The target was a DNA-binding response regulator of the OmpR family from Brevundimonas.

Target sequence: MSNRVLIVEDDAMLREAMDLILTQAGYQVLTAATGAGVTALATRFEPHLVLLDVSLPDTSGVEVLRNLRRWNVRVPVVMVTANRTPEIVRDVMASGGNGYLLKPFEPKDLIDRVRRALSPSSPRTGG

Starting nanobody, numbered sequentially along the chain: QVQLVESGGGMVQPGGSLRLSCAASGFTFSKYIMSWVRRAPGKGPEWVSSISKSGKLTLYADSVKGRFTISRDNAKNTLYLQMNSLKPEDTALYYCAKYPLGSGGAEEDWGQGTQVTVSS

Modelled complex:
């Protein structure tokens, strides 16, 4: 049974790379390029994890996260960001986010972060 | 109905090259990540390579990195594997797959395979 991951990322090359990396790792992946309609997508797709870019062309990823929580979509959310300022970290945590992934990242960093977010009560190292 | 038909296999000497093709039908080819998987005699399936939907990004098993090149032509619904510097351990039945190994595809999402034999 494959865990489902929703990727919300506006950069087409990065979105395709994340899709390829996670699909190869055995996840079922759905992607979106904008924040609009993400709550509806999450309701229909029922992801076990959402990877959500902070900077989207139509809105902030933090606002998308707030909207997911407003509609009682409780799925884990890992924010993807080019900047790890204290303000972004606090905003993510205050809005009910479950972590962050700093761009640029290597394929293993993406896979490790996804595994950690899906299994927070049983952390594993190396394997 | 999904159909995947591999071709281009054969017998070559070590150091030789082959180009495999996979003709796809019965689904929207460009919407799927595609993979090559191989089965050597007496072994289970081994993932070889995967390619993104657009064809711009690729992944390779360490054992073939630098020697094999996966590509696709979405207009022709065809997946390719260029195999260079072939070694005896590359001898296997090669399958085209609609998903990477272990992604939960049905058995019918694999082709019949094409045999590659590398021997002196």
């Amino acid at each position: 049974m494959s865990n489902r991951v929703l990727i919300v990322e506006d950069d087409a090359m990065l979105r395709e790379a994340m899709d390829l990396i996670l699909t190869q790792a055995g996840y079922q992946v759905l992607t979106a390029a904008t924040g609009a309609g993400v709550t509806a997508l999450a309701t229909r797709f029922e992801p076990h994890l959402v990877l959500l870019d902070v900077s989207l062309p139509d809105t902030s990823g933090v606002e998308v996260l707030r909207n997911l929580r407003r509609w009682n979509v409780r799925v884990p959310v890992v924010m993807v960001t080019a900047n790890r300022t204290p303000e972004i970290v606090r905003d993510v945590m205050a809005s009910g986010g479950n972590g962050y992934l700093l761009k640029p990242f290597e394929p293993k960093d993406l896979i490790d972060r996804v595994r950690r977010a899906l299994s927070p009560s049983s952390p594993r190292t190396g394997g | 109905q999904v159909q995947l038909v591999e071709s281009g296999g054969g017998m070559v000497q070590p150091g030789g090259s082959l180009r495999l093709s996979c003709a796809a039908s019965g689904f929207t080819f460009s919407k799927y990540i595609m993979s090559w998987v191989r089965r050597a005699p007496g072994k289970g399936p081994e993932w070889v390579s995967s390619i993104s939907k657009s064809g711009k990004l690729t992944l390779y098993a360490d054992s073939v990195k630098g020697r094999f090149t996966i590509s696709r032509d979405n207009a022709k619904n065809t997946l390719y594997l260029q195999m260079n510097s072939l070694k005896p351990e590359d001898t296997a039945l090669y399958y085209c797959a609609k998903y990477p190994l272990g992604s939960g595809g049905a058995e019918e999402d694999w082709g019949q395979g094409t045999q590659v034999t590398v021997s002196s």

Every structure and binding outcome here came from prediction, and none was measured.

## Variant 1: K56S, L57F

Both substitutions lay in the binder's CDR2 loop, where Lys56 rested against target Met13, and Leu57 against Met13, Glu16 and Ala17. Swapping them in left the nanobody a stronger predicted binder, and this became the working design.

Ser56 hydrogen-bonded to target Glu16, while Phe57 covered Ala17, Leu20 and Ile21. A hydroxyl suits a carboxylate and an aromatic ring suits a nonpolar helix face, so either change could have helped.

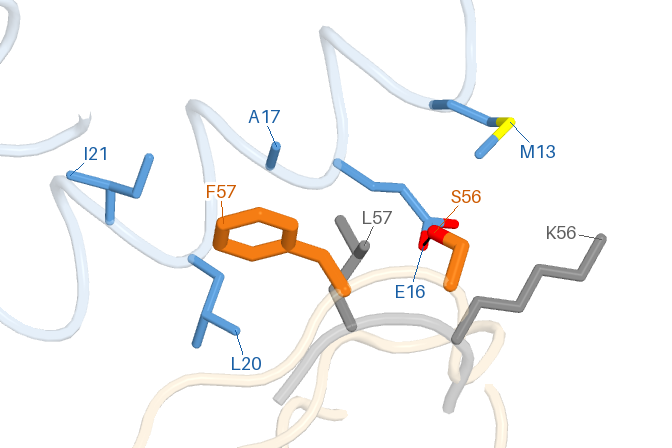
L57F and K56S with target Met13, Glu16, Ala17, Leu20 and Ile21, old side chains in gray, new in orange and target residues in blue. Dashes in these pictures mark polar contacts in a single prediction; the text counts only contacts that most of the models share.

## Variant 2: F57L, L59Y, S103H

Binder Phe57 reverted to leucine, alongside changes to Leu59, which touched target Leu20 and Gln24, and CDR3's Ser103, which had no stable partner. Predicted binding was severely impaired.

No reliable complex emerged. Losing the ring at 57 or crowding position 59 may have disturbed the fit.

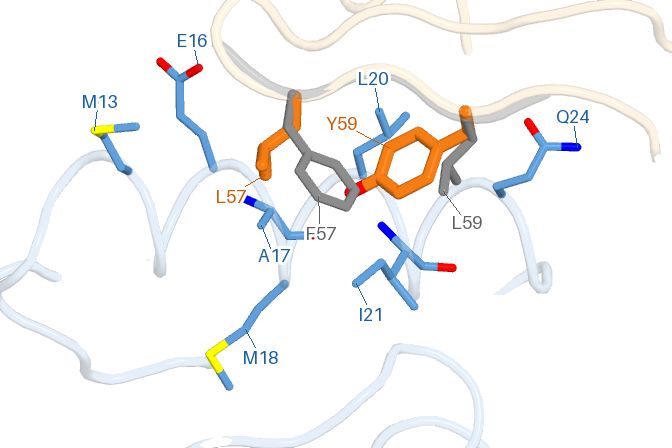
L59Y and F57L, overlaid on the earlier pose, with target residues including Ala17, Leu20, Ile21 and Gln24.

## Variant 3: F57G, Y99V

F57G removed the binder's ring from target Ala17, Leu20 and Ile21, and Y99V replaced a CDR3 residue with no lasting contact. The complex was predicted to form far less readily.

Gly57 only grazed target Leu20, as Val99 did Thr23. Binder Leu59 gained contact with Ile21, but this probably could not replace the nonpolar surface that the ring had buried.

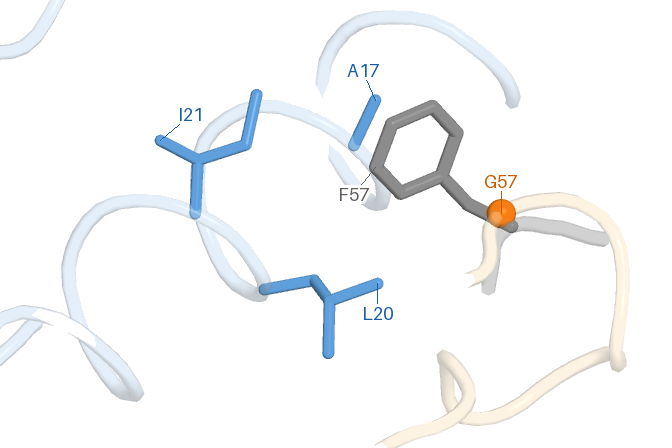
F57G with target Ala17, Leu20 and Ile21.

## Variant 4: I33L, L59V, G102Q

In the binder, CDR1's Ile33 lay against target Asp19, Leu20 and Thr23, Leu59 met Leu20 and Gln24, and Gly102 had no consistent partner. The substitutions made a much weaker predicted binder.

Leu33 lost Asp19, Val59 lost Gln24, and Gln102 gained nothing. The first two changes preserved hydrophobic character, which suggests that side-chain shape also mattered.

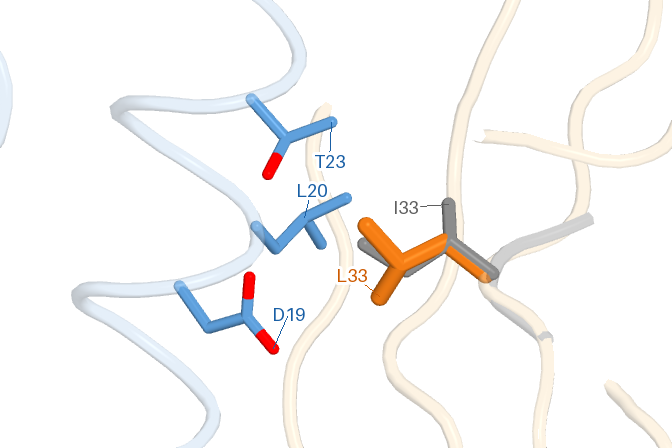
I33L with target Asp19, Leu20 and Thr23.

## Variant 5: S56A, P100S, S103P

These substitutions replaced binder Ser56, hydrogen-bonded to target Glu16; Pro100, resting on Thr23; and the unengaged Ser103. Modelled binding suffered greatly.

Ala56 could not keep the hydrogen bond, and neither Ser100 nor Pro103 held the target. Binder Leu101 reached Gln28, but Phe57 slid from Leu20 and Ile21 toward Met13 and Glu16. The lost hydroxyl may have helped position CDR2, although its effect was not isolated.

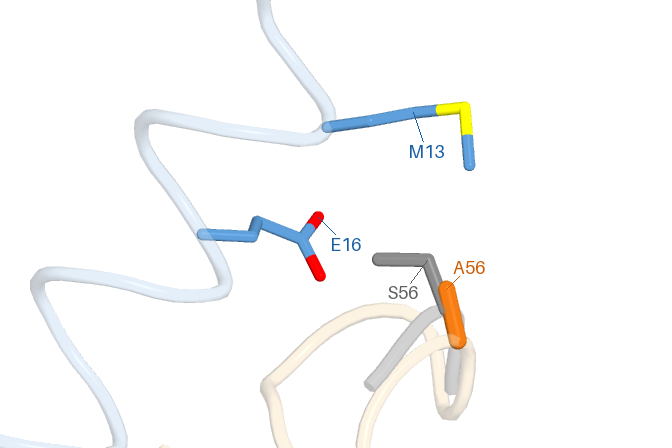
S56A with target Met13 and Glu16.

## Variant 6: L59Y, P100Q

Larger, more polar residues replaced binder Leu59, which touched target Leu20 and Gln24, and Pro100, which touched Thr23. The complex was expected to form much less readily.

The binder could not be placed with confidence. Both variants carrying Tyr59 had now behaved this way, hinting that its ring was too bulky, though neither tested it alone.

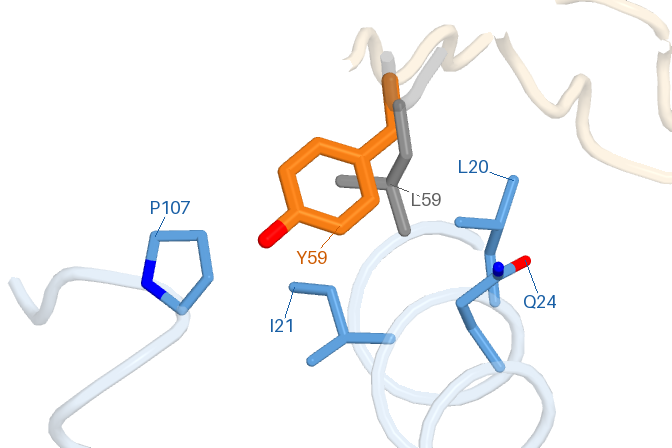
L59Y with target Leu20, Ile21, Gln24 and Pro107.

## Variant 7: Y99V, L101N, E107T

Tyr99, Leu101 and Glu107 all belonged to the binder's CDR3, and none touched the target consistently. Replacing them gave a stronger predicted binder, which became the working design.

Val99 brushed target Thr23, Asn101 and Thr107 made no stable contact, and binder Ser56 gained packing against Met13. These small differences do not readily explain the gain. Since Y99V was tolerated here, F57G looked the likelier cause of variant 3's decline.

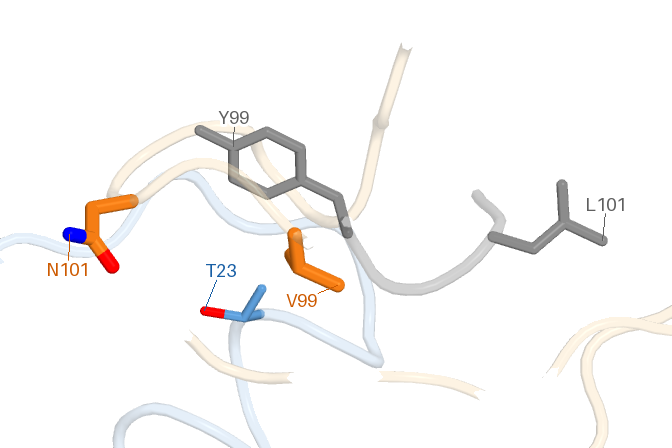
Y99V and L101N with target Thr23.

## Variant 8: S103P, A106V

Binder Ser103 had skimmed target Gln28, while Ala106 had no regular partner. With both replaced, predicted binding was impaired.

Pro103 settled against target Phe45, and Val106 remained unengaged. Proline restricts the backbone, so the new contact may have come with a less favorable loop shape in this sequence.

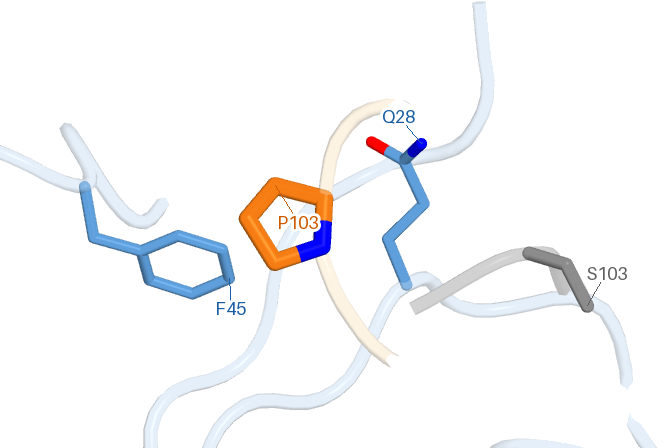
S103P with target Gln28 and Phe45, the old binder overlaid on the new pose.

## Variant 9: I33V, T58V, G102D

Binder Ile33 now sat against target Leu20 and Thr23, while Thr58 lightly touched Leu20 and Gly102 grazed Gln28 and Val29. After substitution, the complex was predicted to assemble far less readily.

There was no trustworthy arrangement to inspect. Shortening Ile33 could have loosened the packing, and aspartate could have brought unwanted charge or stiffness to position 102.

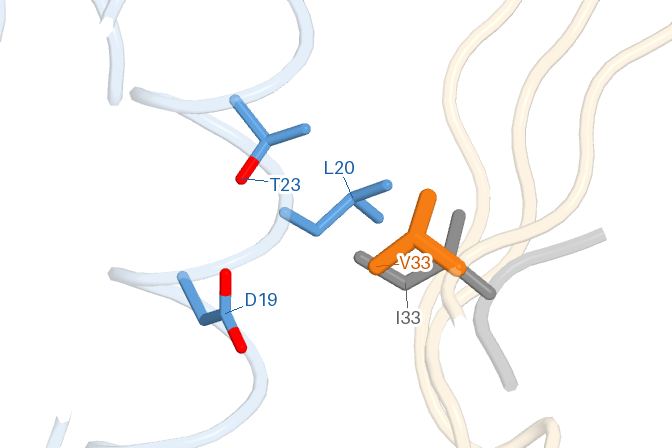
I33V with target Asp19, Leu20 and Thr23.

## Variant 10: F57W, G102Y, G104W

Bulkier aromatics replaced binder Phe57, on target Ala17, Leu20 and Ile21; Gly102, close to Gln28 and Val29; and Gly104, close to Thr23, Gly26 and Gln28. They left the nanobody a far weaker predicted binder.

No dependable binding geometry was found. Glycines allow tight turns and close approach, so large rings may have distorted CDR3, and tryptophan may have overfilled the site at 57.

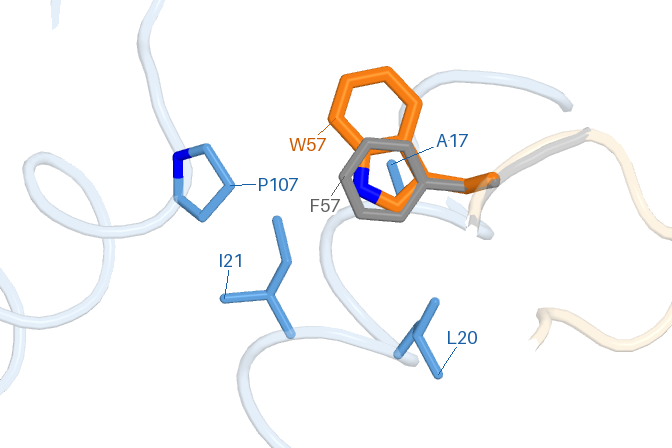
F57W with target Ala17, Leu20, Ile21 and Pro107.

## Variant 11: S52R, S56K, F57I

Binder Ser52 and Ser56 both hydrogen-bonded to target Glu16, with Ser56 also touching Met13 and Phe57 covering its nonpolar patch. Changing all three sharply impaired computed binding.

The binder's placement was uncertain. Positive charges might seem good partners for glutamate, but these long side chains probably could not reproduce the serines' close-range hydrogen bonds.

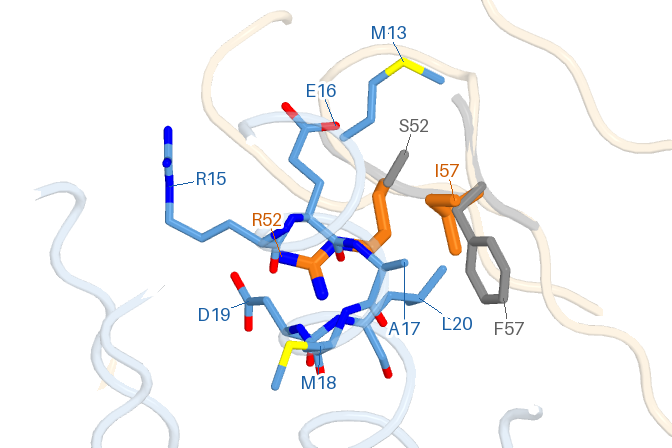
S52R and F57I, overlaid on the earlier pose, with target residues including Glu16, Ala17, Asp19 and Leu20.

## Variant 12: S56K, F57I, S103P

This variant kept binder Ser52, repeated the changes at Ser56 and Phe57 beside the target helix, and replaced Ser103 near target Gln28. The complex was expected to form less readily than with the working design.

Lys56 kept Met13 but lost the Glu16 bond, Ile57 kept Ala17 and Leu20 but missed Ile21, and Pro103 met target Leu30 and Phe45. The CDR2 losses plausibly contributed, and the milder decline suggested that Arg52 had added to variant 11's trouble.

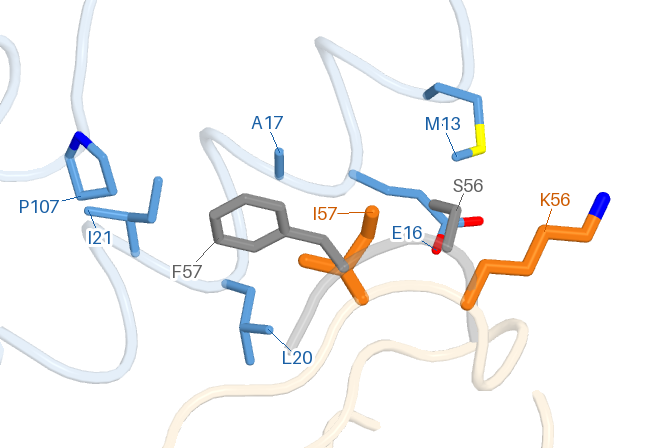
F57I and S56K with target residues including Met13, Glu16, Ala17, Leu20 and Ile21.

## Variant 13: S56K, N101Q, S103P

Binder Ser56, the partner of target Met13 and Glu16, changed along with the unengaged Asn101 and with Ser103, which skimmed Gln28. The result was a weaker predicted binder.

Lys56 merely brushed Glu16, Gln101 grazed Asp19 and Thr23, and Pro103 met Phe45. Binder Phe57 slipped off Leu20 and Ile21 toward Met13 and Glu16, as in variant 5, again suggesting that Ser56 helped keep the ring in place.

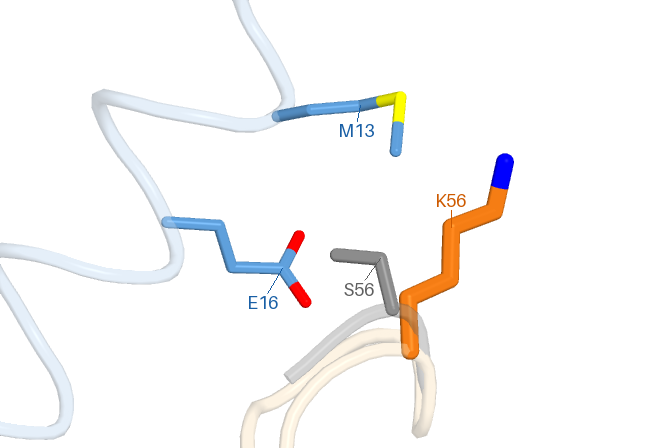
S56K with target Met13 and Glu16.

## Variant 14: P100S, S103P, A106V

In the working design, neither Pro100 nor Ala106 held a stable contact, and Ser103 only just reached target Gln28. Predicted binding was greatly improved, and all three substitutions were carried forward.

Ser100 had no lasting partner and Pro103 skimmed Gln28, but Val106 lay against target Thr23 and Gly26. Binder Asn101 now packed against Thr23 and hydrogen-bonded to it and to the backbone of target Tyr27.

Only P100S separated this design from variant 8, so it was decisive in this setting, perhaps by freeing the loop to present its other residues. Context mattered, since P100S and S103P had also appeared together in variant 5, which lacked Ser56, Asn101 and Val106, among other differences.

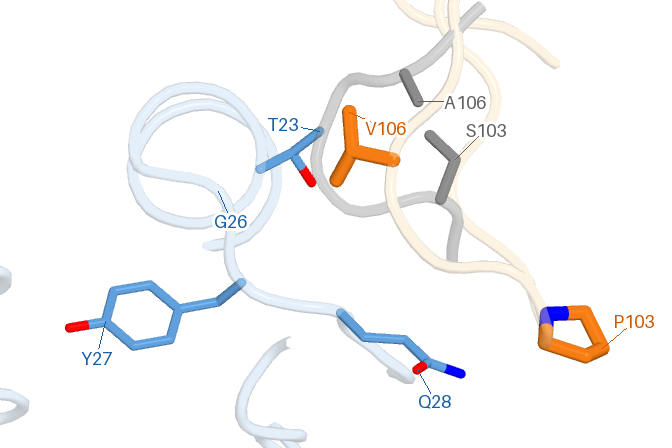
A106V and S103P with target Thr23, Gly26, Tyr27 and Gln28.

## Variant 15: S56A, F57P, N101Q

Binder Ser56 engaged target Met13 and Glu16, and Phe57 covered Ala17, Leu20 and Ile21. Asn101 touched Gln28 and hydrogen-bonded to Thr23 and the backbones of Tyr27 and Val29. With these replaced, the complex was predicted to form far less readily.

Ala56 lost the Glu16 bond, Pro57 reached only Glu16 and Ala17, and Gln101 kept its bonds to Thr23 and Val29 but lost Tyr27. Binder Val106 also left Thr23, so damage in both loops probably contributed.

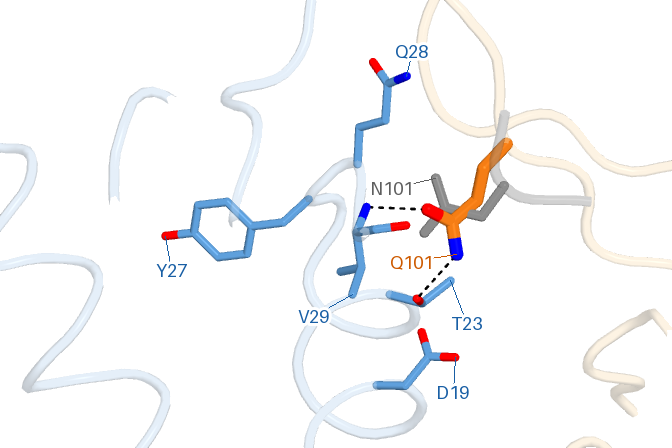
N101Q with target Asp19, Thr23, Tyr27, Gln28 and Val29.

## The resulting design

Variant 14 was the best overall, with a confidently modelled interface and far better predicted binding than the start. It carried K56S, L57F, Y99V, P100S, L101N, S103P, A106V and E107T.

Final sequence: QVQLVESGGGMVQPGGSLRLSCAASGFTFSKYIMSWVRRAPGKGPEWVSSISKSGSFTLYADSVKGRFTISRDNAKNTLYLQMNSLKPEDTALYYCAKVSNGPGGVTEDWGQGTQVTVSS

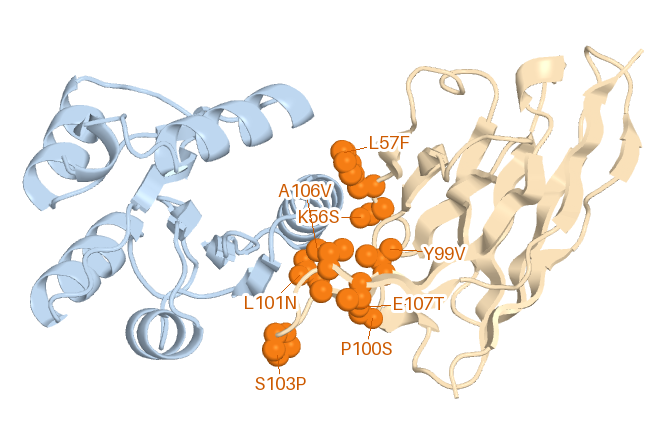
The whole final complex, with the target pale blue, the binder pale orange and side chains that differ from the start as orange spheres.

The predictions favored a binder that covered the target helix with well-fitted nonpolar side chains: Ile33 on Asp19, Leu20 and Thr23, Phe57 on Ala17, Leu20 and Ile21, and Leu59 on Leu20, Ile21 and Gln24. Polar contacts surrounded this core. The binder's small Ser52, Ser54 and Ser56 hydrogen-bonded to Glu16, Lys53 formed a salt bridge with Asp19, and Trp47 and Ser50 bonded to Gln24, although positions 47, 50, 53 and 54 were never varied.

In CDR3, they favored serine over proline at 100 once Asn101, Pro103 and Val106 were present, with a short amide at 101 bonding to the target backbone and a small hydrophobe at 106 meeting Thr23 and Gly26. They disfavored, always in combination with other changes, long basic residues beside target Glu16, loss of the hydroxyl at 56, reshaping of Ile33, Phe57 or Leu59, and larger residues in place of Gly102 or Gly104.